Engineer: The target is an integrase core domain protein from an unclassified Syntrophorhabdus.

Target sequence: MPHQKDKKETRDTLQTGKEVQSNHKLTHTLPVADNLLEQKFTAETPNTIWVSNITYIPTDEGWLSCAAHKDLFNGEIVGYALGSRITKELVIASLLMAVKRKRPLPGLINHSDRGIQYCSSSEYQRLLDMFSMKASMSRKGNCYDNAPMESFWGAMKNELVYHRRYATREQAIREITEYIEIFYNRQRRQERLGYLSPAVYEQQFHERKKAA

Starting binder: MRRRRFSREFERRLYRLFDRYDRLQDEAMSEYDDELDENGDEDDEDAQEDFQDTHDGLFEDMQREKAELMRRFRR

Here is the predicted structure of the unmutated complex.
Amino acid sequence: MPHQKDKKETRDTLQTGKEVQSNHKLTHTLPVADNLLEQKFTAETPNTIWVSNITYIPTDEGWLSCAAHKDLFNGEIVGYALGSRITKELVIASLLMAVKRKRPLPGLINHSDRGIQYCSSSEYQRLLDMFSMKASMSRKGNCYDNAPMESFWGAMKNELVYHRRYATREQAIREITEYIEIFYNRQRRQERLGYLSPAVYEQQFHERKKAA
Amino acid sequence: MRRRRFSREFERRLYRLFDRYDRLQDEAMSEYDDELDENGDEDDEDAQEDFQDTHDGLFEDMQREKAELMRRFRR
């Protein structure tokens, strides 16, 4: 196996190989799932690929942390959670909301950014296994691997958050909840969906299946 | 309460300020993830508190810069 030997071997090539192996061993003691999306960010049917991430919103009381899961089929936010700290419990609450609402079939790809408090935690991974989901993770430092989730955060911040001053986290929670549930999922027209909202796009998908 | 319109230059600077602090928060989170990974302890409370302190400090810095920007462009 010449290529494996070269990667294991020397510092001139071995330094590259040793450096990669040594840094990987030293910096990664928790499991990292493969990137199953390979930057293909579309899905033909509901609840087959979800993407997820965390962001933060300023309030006069400090940051509000937001975790969410987004369906790549129509861009719907299928789960979210808001809290004062970035924790694994936040992303778990978002996942549980999504599962409760959508009851996905086994085999759903759950794609997330790499992060111990978010996608690598033992508790989160056990939940993915319990729901028969396939884990997928962004490559470290690759902003393109989760672009659809970043696009949602950008929309929310530019359309709502940057135009508000939130006195409290509670106020921000109420306004963000309304943005997601009422405006974004049900009313916000998206060019990729033929200028339909996520909810209308999914409704038309199901109606076409019945007529067929 | 009536909302005042800001100039295009102010809006561009405000969005750049937010973008810069988003990147700084991402860097802080990446350093925190690296520390947890190195320690092999996803529940390291000391690392979590250090991250939270950094996160809070960035909030205070961003708010100070935003307030200064608002003062310079107030109409």
């Amino acid at each position: 196996m010449p290529h494996q030997k070269d990667k294991k071997e020397t510092r001139d090539t071995l330094q590259t190989g040793k450096e990669v192996q040594s840094n990987h061993k030293l910096t990664h003691t928790l499991p990292v799932a493969d990137n199953l999306l390979e930057q293909k960010f579309t899905a033909e049917t509901p609840n087959t690929i979800w993407v997820s991430n965390i962001t933060y919103i300023p309030t006069d009381e400090g940051w509000l942390s937001c975790a969410a899961h987004k369906d790549l089929f129509n861009g719907e936010i299928v789960g979210y959670a808001l809290g004062s700290r970035i924790t694994k419990e936040l992303v778990i609450a978002s996942l549980l909301m999504a599962v409760k609402r959508k009851r996905p079939l086994p085999g759903l790809i759950n794609h997330s950014d790499r992060g111990i408090q978010y996608c690598s935690s033992s508790e989160y991974q056990r939940l993915l296994d319990m729901f028969s989901m396939k884990a997928s993770m962004s490559r470290k430092g690759n902003c393109y691997d989760n672009a659809p989730m970043e696009s949602f955060w950008g929309a929310m911040k530019n359309e709502l958050v940057y135009h508000r001053r939130y006195a409290t986290r509670e106020q921000a929670i109420r306004e963000i909840t309304e943005y997601i549930e009422i405006f974004y999922n049900r009313q916000r027209r998206q060019e990729r969906l033929g200028y339909l909202s996520p909810a209308v796009y999914e409704q038309q998908f199901h109606e076409r299946k019945k007529a067929a | 309460m009536r909302r005042r319109r800001f100039s295009r230059e102010f809006e561009r600077r405000l969005y750049r300020l937010f973008d810069r602090y988003d990147r700084l928060q991402d860097e802080a989170m990446s350093e925190y993830d690296d520390e947890l990974d190195e320690n092999g302890d996803e529940d390291d409370e000391d690392a979590q508190e250090d991250f939270q302190d950094t996160h809070d400090g960035l909030f205070e810095d961003m708010q100070r810069e935003k307030a200064e920007l608002m003062r310079r462009f107030r109409r």

Analyst: All structures and binding effects discussed here are computed, not measured.

Engineer: The first design puts histidine in place of the binder's Phe59, which lies in helix 2 against the target's Pro58, Gly62 and Trp63. Does it lose or gain affinity?

Analyst: It gains predicted affinity and becomes the working design. His59 still touches Gly62 and Trp63, and hydrogen-bonds to the target's Thr59 backbone. A ring with polar atoms probably suits this loop because it can both pack and bond.

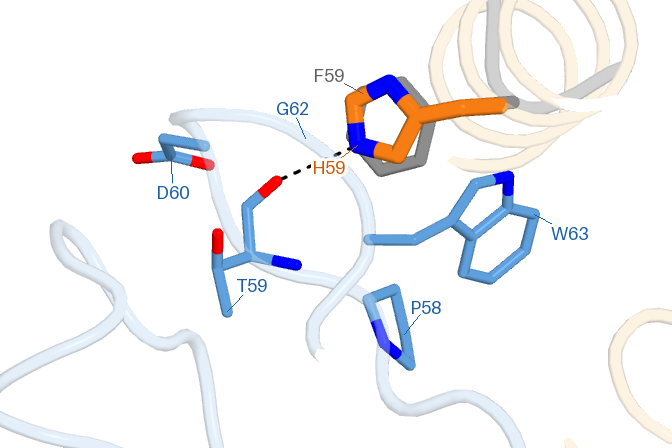
Histidine in place of Phe59 near the target's Thr59 and Trp63, with the old side chain gray, the new one orange and target residues blue. Dashes in these pictures mark polar contacts in a single prediction; the discussion ignores those that don't recur across predictions.

Engineer: Asp33, in helix 1, grazes the target's Leu30, Ile116, Gln117 and Lys140. Does alanine in its place weaken the interaction?

Analyst: No, the modelled interaction is essentially unaffected, so Asp33 stays. Alanine only brushes Gln117, and the aspartate's glancing contacts apparently contribute little.

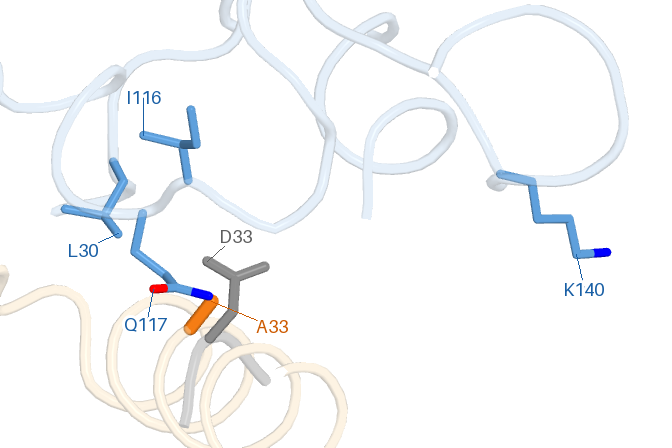
Alanine in place of Asp33, with the target's Gln117 and Lys140.

Engineer: His55, in helix 2, rests against the target's Tyr56, Trp63 and Ile86, and its backbone hydrogen-bonds to Trp63. Judge valine in its place: does binding drop?

Analyst: No, predicted binding holds steady, and His55 stays. Valine loses Ile86 but keeps both aromatic neighbors and the backbone bond, which may be what matters here.

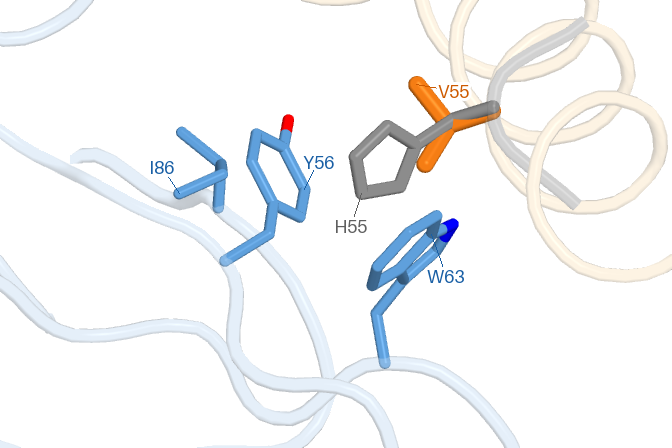
Valine in place of His55, with the target's Tyr56, Trp63 and Ile86.

Engineer: Lys66, in helix 2, just reaches the target's Arg164 and Arg165. Does binding get worse or better with arginine in its place?

Analyst: Better, the predictions say, and Arg66 joins the working design. It hydrogen-bonds to the Arg164 backbone and lies against Arg165, contacts that seem to outweigh the closeness of like charges. Elsewhere, the binder's Asp37 gains a salt bridge to the target's Arg114.

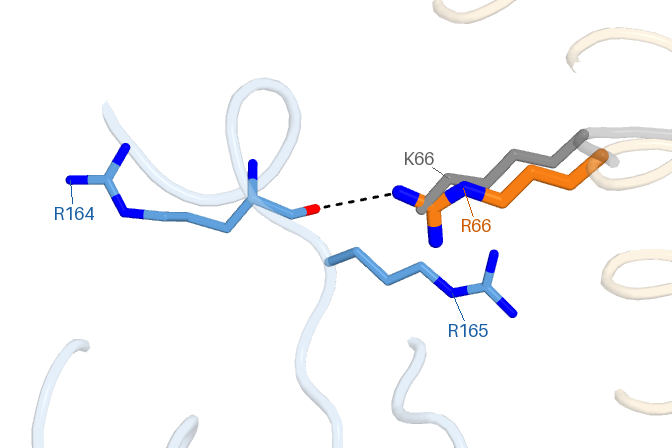
Arginine in place of Lys66, with the target's Arg164 and Arg165.

Engineer: Phe51, in helix 2, leans on the target's Ile86. True or false: with histidine in its place, the binder no longer binds as well.

Analyst: False; it is expected to bind about as well, and Phe51 stays. Histidine only skims Ile86 and the Asp37 salt bridge disappears, so neither contact looks decisive.

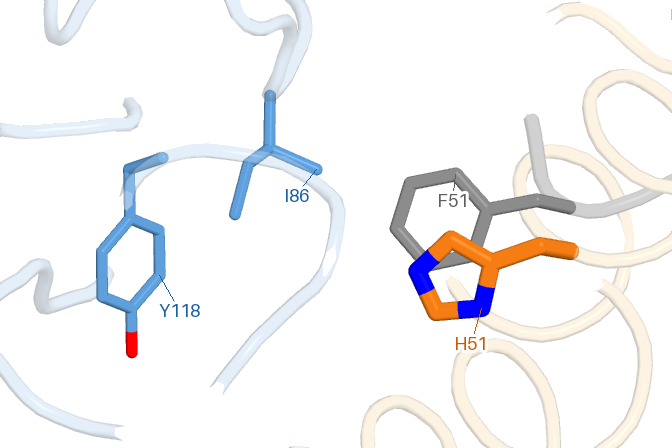
Histidine in place of Phe51, with the target's Ile86 and Tyr118.

Engineer: Ser30, in helix 1, brushes the target's Lys140. True or false: glutamate in its place changes binding very little.

Analyst: True, as modelled, so Ser30 stays. The binder settles differently and Glu30 lies against Lys140 without forming a salt bridge. Bringing opposite charges together is no guarantee of a gain.

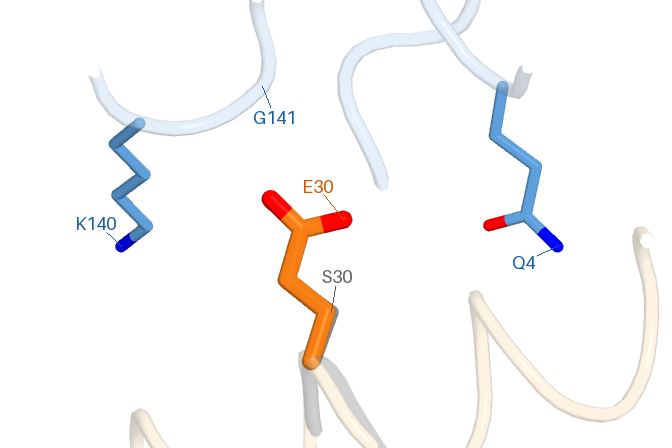
Glutamate in place of Ser30 near the target's Lys140, with the old binder overlaid on the new pose.

Engineer: Next come aspartate in place of Phe18, glutamine in place of Leu36 and lysine in place of Asp37, all in helix 1. On the target, Phe18 touches Tyr162, Leu36 touches Gln117, and Asp37 bonds to Thr29 and pairs with Arg114. Is affinity lost or gained?

Analyst: A great deal of predicted affinity is lost, and none of these is kept. The binder moves, and although Asp18 bonds to the target's Lys157 and Tyr162, Gln36 and Lys37 make only faint contact. Losing hydrophobic packing and reversing the charge near Arg114 could both hurt, but their effects can't be separated.

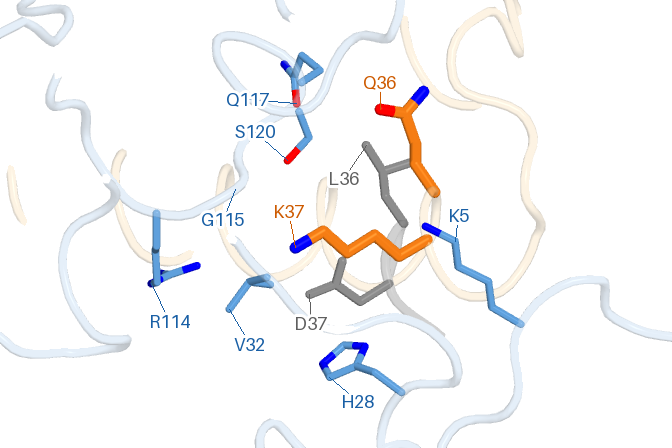
Lysine in place of Asp37 and glutamine in place of Leu36, with the target's Arg114 and Gln117.

Engineer: In helix 1, Met29 meets the target's Ile86, and Asp33 now meets its Gln117. Do leucine in place of Met29 and alanine in place of Asp33 weaken the interaction?

Analyst: No, the computed interaction tightens, and both enter the working design. Leu29 lightly touches the target's Tyr56 and Ile86, while Ala33 has no lasting contact. The binder's Gln25 and Asp26 gain hydrogen bonds to the target's Trp63 and Tyr56, so the helix may sit better. Alanine alone was neutral on an earlier design, but leucine is untested alone, so the credit goes to the pair.

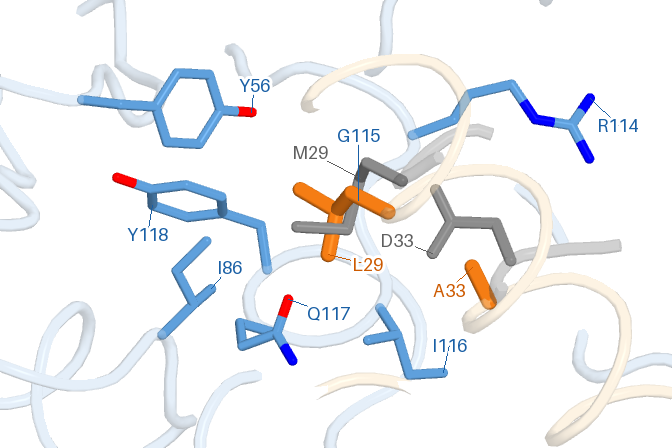
Leucine in place of Met29 and alanine in place of Asp33, with the target's Tyr56, Ile86 and Gln117.

Engineer: Ser30 now has no consistent partner on the target. Judge glutamate in its place on this working design: does binding drop?

Analyst: No, it holds steady in the prediction, and Ser30 stays. This time Glu30 forms a salt bridge with the target's Arg114. The pairing may only repay the cost of taking the charges out of water.

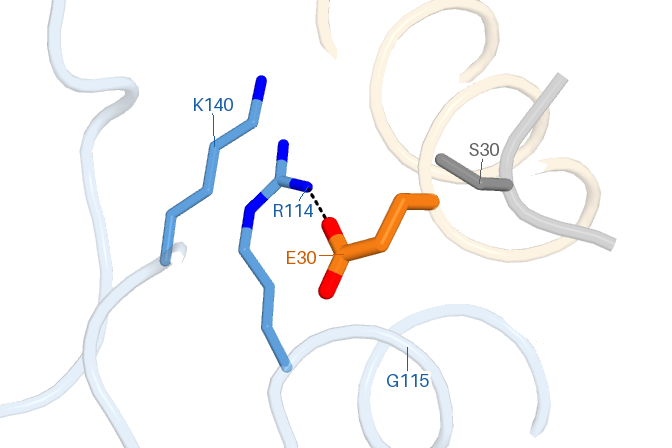
Glutamate in place of Ser30, with the target's Arg114 and Lys140.

Engineer: In helix 1, Phe18 touches the target's Pro58 and Tyr162, and Asp19 hydrogen-bonds to that tyrosine. Is binding worse or better with isoleucine in place of Phe18 and tryptophan in place of Asp19?

Analyst: Most likely far worse, so both are dropped. Ile18 keeps Tyr162 but loses Pro58, and Trp19 trades the hydrogen bond for contact with the target's Gly154. That bond vanished harmlessly in earlier designs, so the missing phenyl ring or the tryptophan's bulk is the likelier cause.

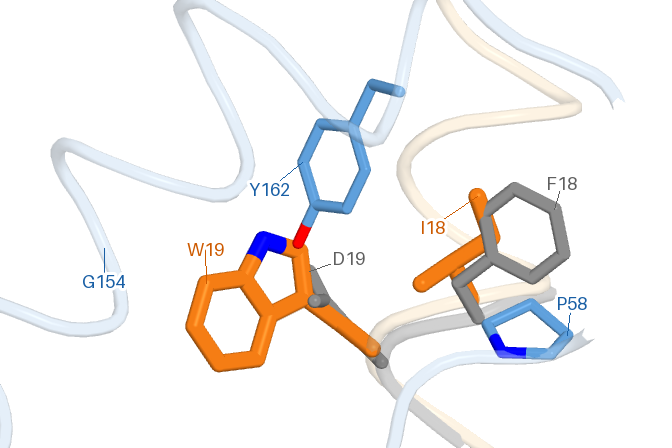
Isoleucine in place of Phe18 and tryptophan in place of Asp19, with the target's Pro58, Gly154 and Tyr162.

Engineer: Asp22, in helix 1, forms a salt bridge with the target's Lys157. True or false: with tyrosine in its place, the binder no longer binds as well.

Analyst: True, it is predicted to bind far less well, and Asp22 stays. Tyrosine lies against Lys157 but cannot balance its charge. The binder shifts, losing hydrogen bonds to the target's Trp63 and Arg85. This site appears to need a small, acidic side chain.

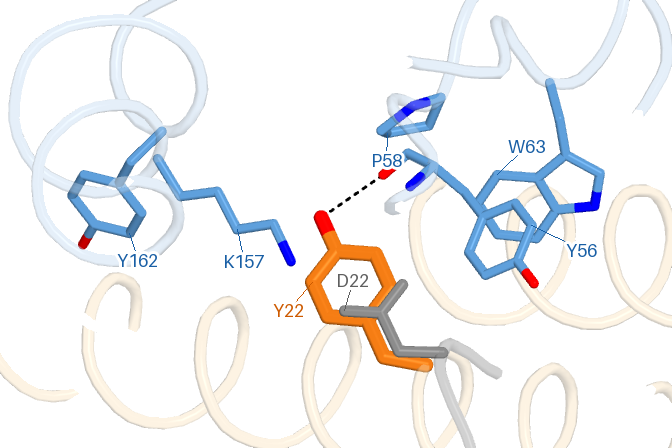
Tyrosine in place of Asp22, with the target's Lys157 and Tyr162.

Engineer: Gln25, in helix 1, sits against the target's Tyr56 and Trp63 and hydrogen-bonds to the latter. True or false: leucine in its place changes binding very little.

Analyst: True, by the predictions, so Gln25 stays. Leucine touches both rings without the bond, and the binder's Tyr21 also reaches Trp63. Covering the rings seems to matter more than bonding to them.

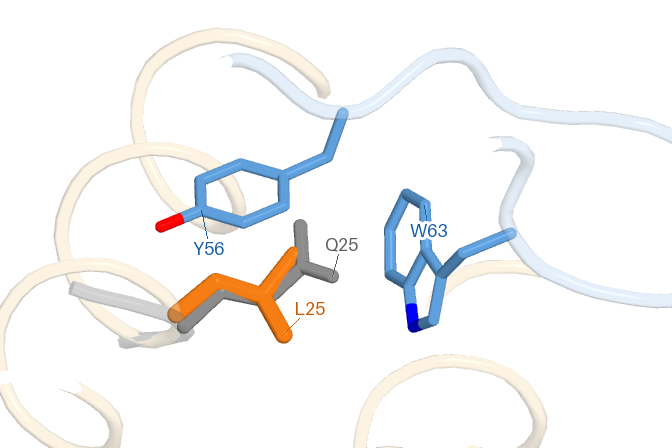
Leucine in place of Gln25, with the target's Tyr56 and Trp63.

Engineer: Now take leucine in place of Phe18, leucine in place of Tyr32 and valine in place of His55. On the target, Phe18 contacts Pro58 and Tyr162, Tyr32 in helix 1 has no firm partner, and His55 contacts Tyr56, Trp63 and Ile86. Is affinity lost or gained?

Analyst: Modelled affinity is lost, and the working design stands. The binder repositions and Leu32 finds the target's Tyr118, but Leu18 keeps only Tyr162 and Val55 only Trp63. Thinner packing may be responsible, though no single substitution can be blamed.

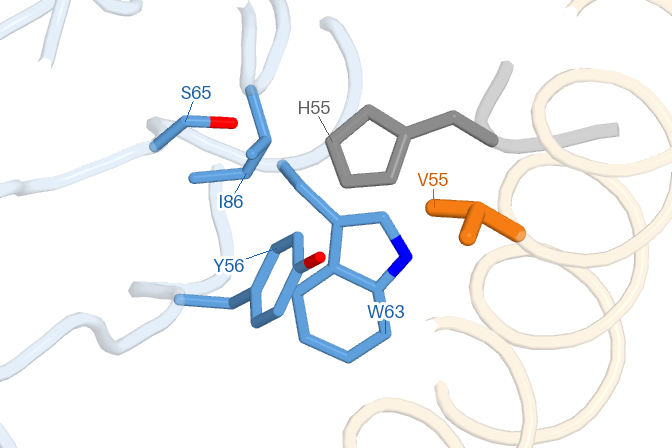
Valine in place of His55, with the target's Tyr56, Trp63 and Ile86.

Engineer: Consider leucine in place of Gln25, proline in place of Asp26 and glutamine in place of Met70. In helix 1, Gln25 and Asp26 bond to the target's Trp63 and Tyr56 respectively, while Met70 in helix 2 makes no regular contact. Does the interaction weaken?

Analyst: Yes, it weakens in the prediction, and none is kept. Leu25 still covers both rings and Gln70 bonds to the target's Arg165, but Pro26 loses Tyr56. Since Leu25 alone was neutral, I suspect the proline, which also tends to disrupt helices, although it isn't tested separately.

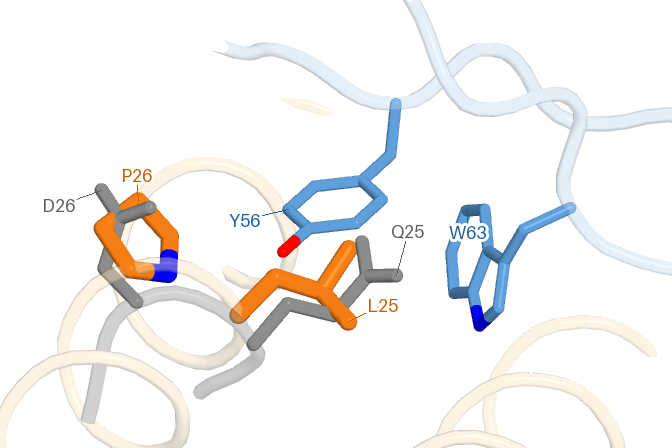
Leucine in place of Gln25 and proline in place of Asp26, with the target's Tyr56 and Trp63.

Engineer: Judge asparagine in place of Gln25, glutamate in place of Asp37 and phenylalanine in place of Leu58. On the target, Gln25 contacts Tyr56 and bonds to Trp63, Asp37 now only grazes His28, Thr29 and Leu30, and Leu58 in helix 2 brushes Trp63. Does binding drop?

Analyst: No, predicted binding climbs, and all three join the working design. Asn25 touches both rings without the hydrogen bond, Phe58 still only brushes Trp63, and Glu37 forms a salt bridge with the target's Arg114. Glutamate's longer reach is a plausible reason, but its effect isn't isolated.

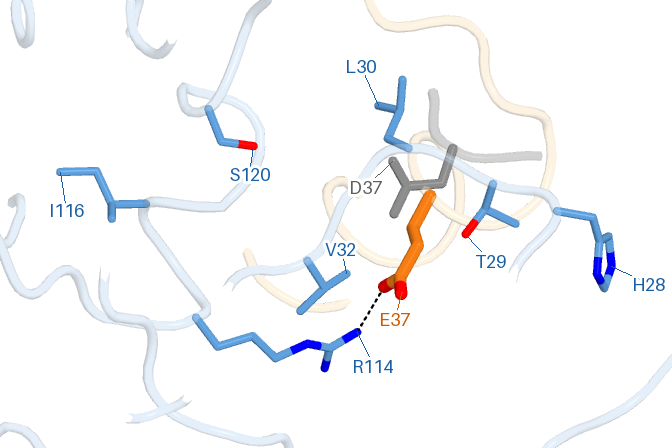
Glutamate in place of Asp37, with the target's His28, Thr29, Leu30 and Arg114.

Engineer: Take valine in place of Glu42, tryptophan in place of Gln48 and valine in place of His55. Glu42, in the binder's loop, touches the target's Ser121 and bonds to the side chain and backbone of Ser122. Gln48 in helix 2 skims the target's Arg85, and His55 meets its Tyr56 and Trp63. Is binding worse or better?

Analyst: Worse, most likely, so these are dropped. Trp48 rests on Arg85, but Val42 loses the serines, Val55 loses Tyr56, and the binder shifts, separating its Asp26 from Tyr56 too. Valine's side chain cannot replace glutamate's hydrogen bonds, which may explain part of the loss.

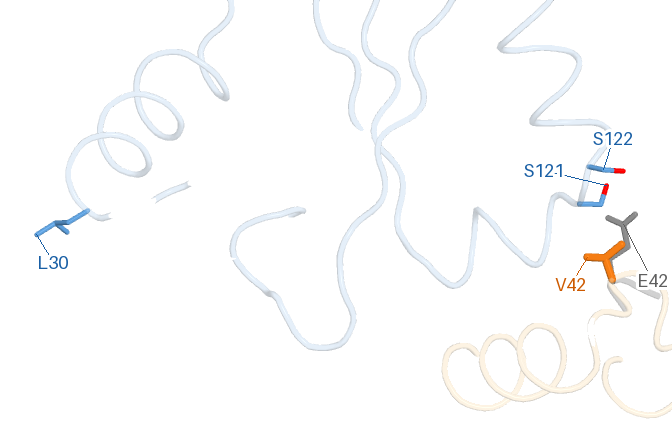
Valine in place of Glu42, with the target's Ser121 and Ser122.

Engineer: Which design is best overall?

Analyst: The working design with Asn25, Leu29, Ala33, Glu37, Phe58, His59 and Arg66. It is predicted to bind far better than the start, with a confidently modelled interface.

Its sequence is: MRRRRFSREFERRLYRLFDRYDRLNDEALSEYADELEENGDEDDEDAQEDFQDTHDGFHEDMQRERAELMRRFRR

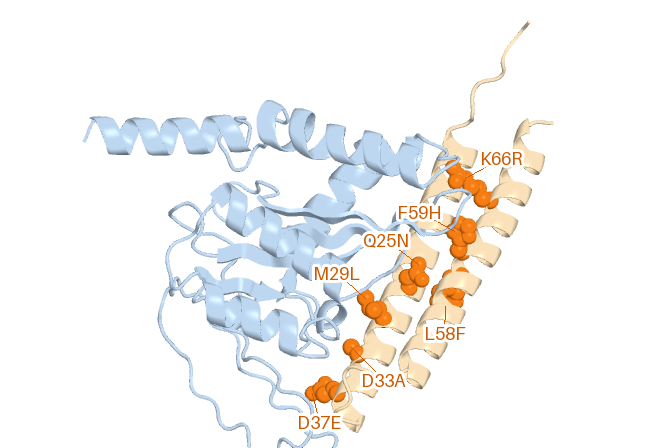
The final complex, with the target pale blue, the binder pale orange and side chains that differ from the start as orange spheres.

Engineer: What does this target want from a binder?

Analyst: The predictions favor acidic side chains facing its positive charges, most clearly Asp22 opposite the target's Lys157. The binder's Asp34 and Glu37 also pair with the target's Arg114, and Asp43 with its Lys88, though adding an acid at binder position 30 brings no gain.

They favor covering the target's Tyr56, Pro58, Trp63 and Tyr162, using the binder's Tyr15, Phe18, Asn25, His55 and Met62, with Leu29 against the target's Ile86. Binder positions 25, 51 and 55 each tolerate some change. Side chains that reach the target's backbone also do well, namely histidine at 59 and arginine at 66.

They argue against a bulky, uncharged residue at binder position 22. With less certainty, since these substitutions come only in groups, they also argue against replacing Phe18, putting proline at 26 or lysine at 37, and giving up Glu42's bonds to the target's Ser122.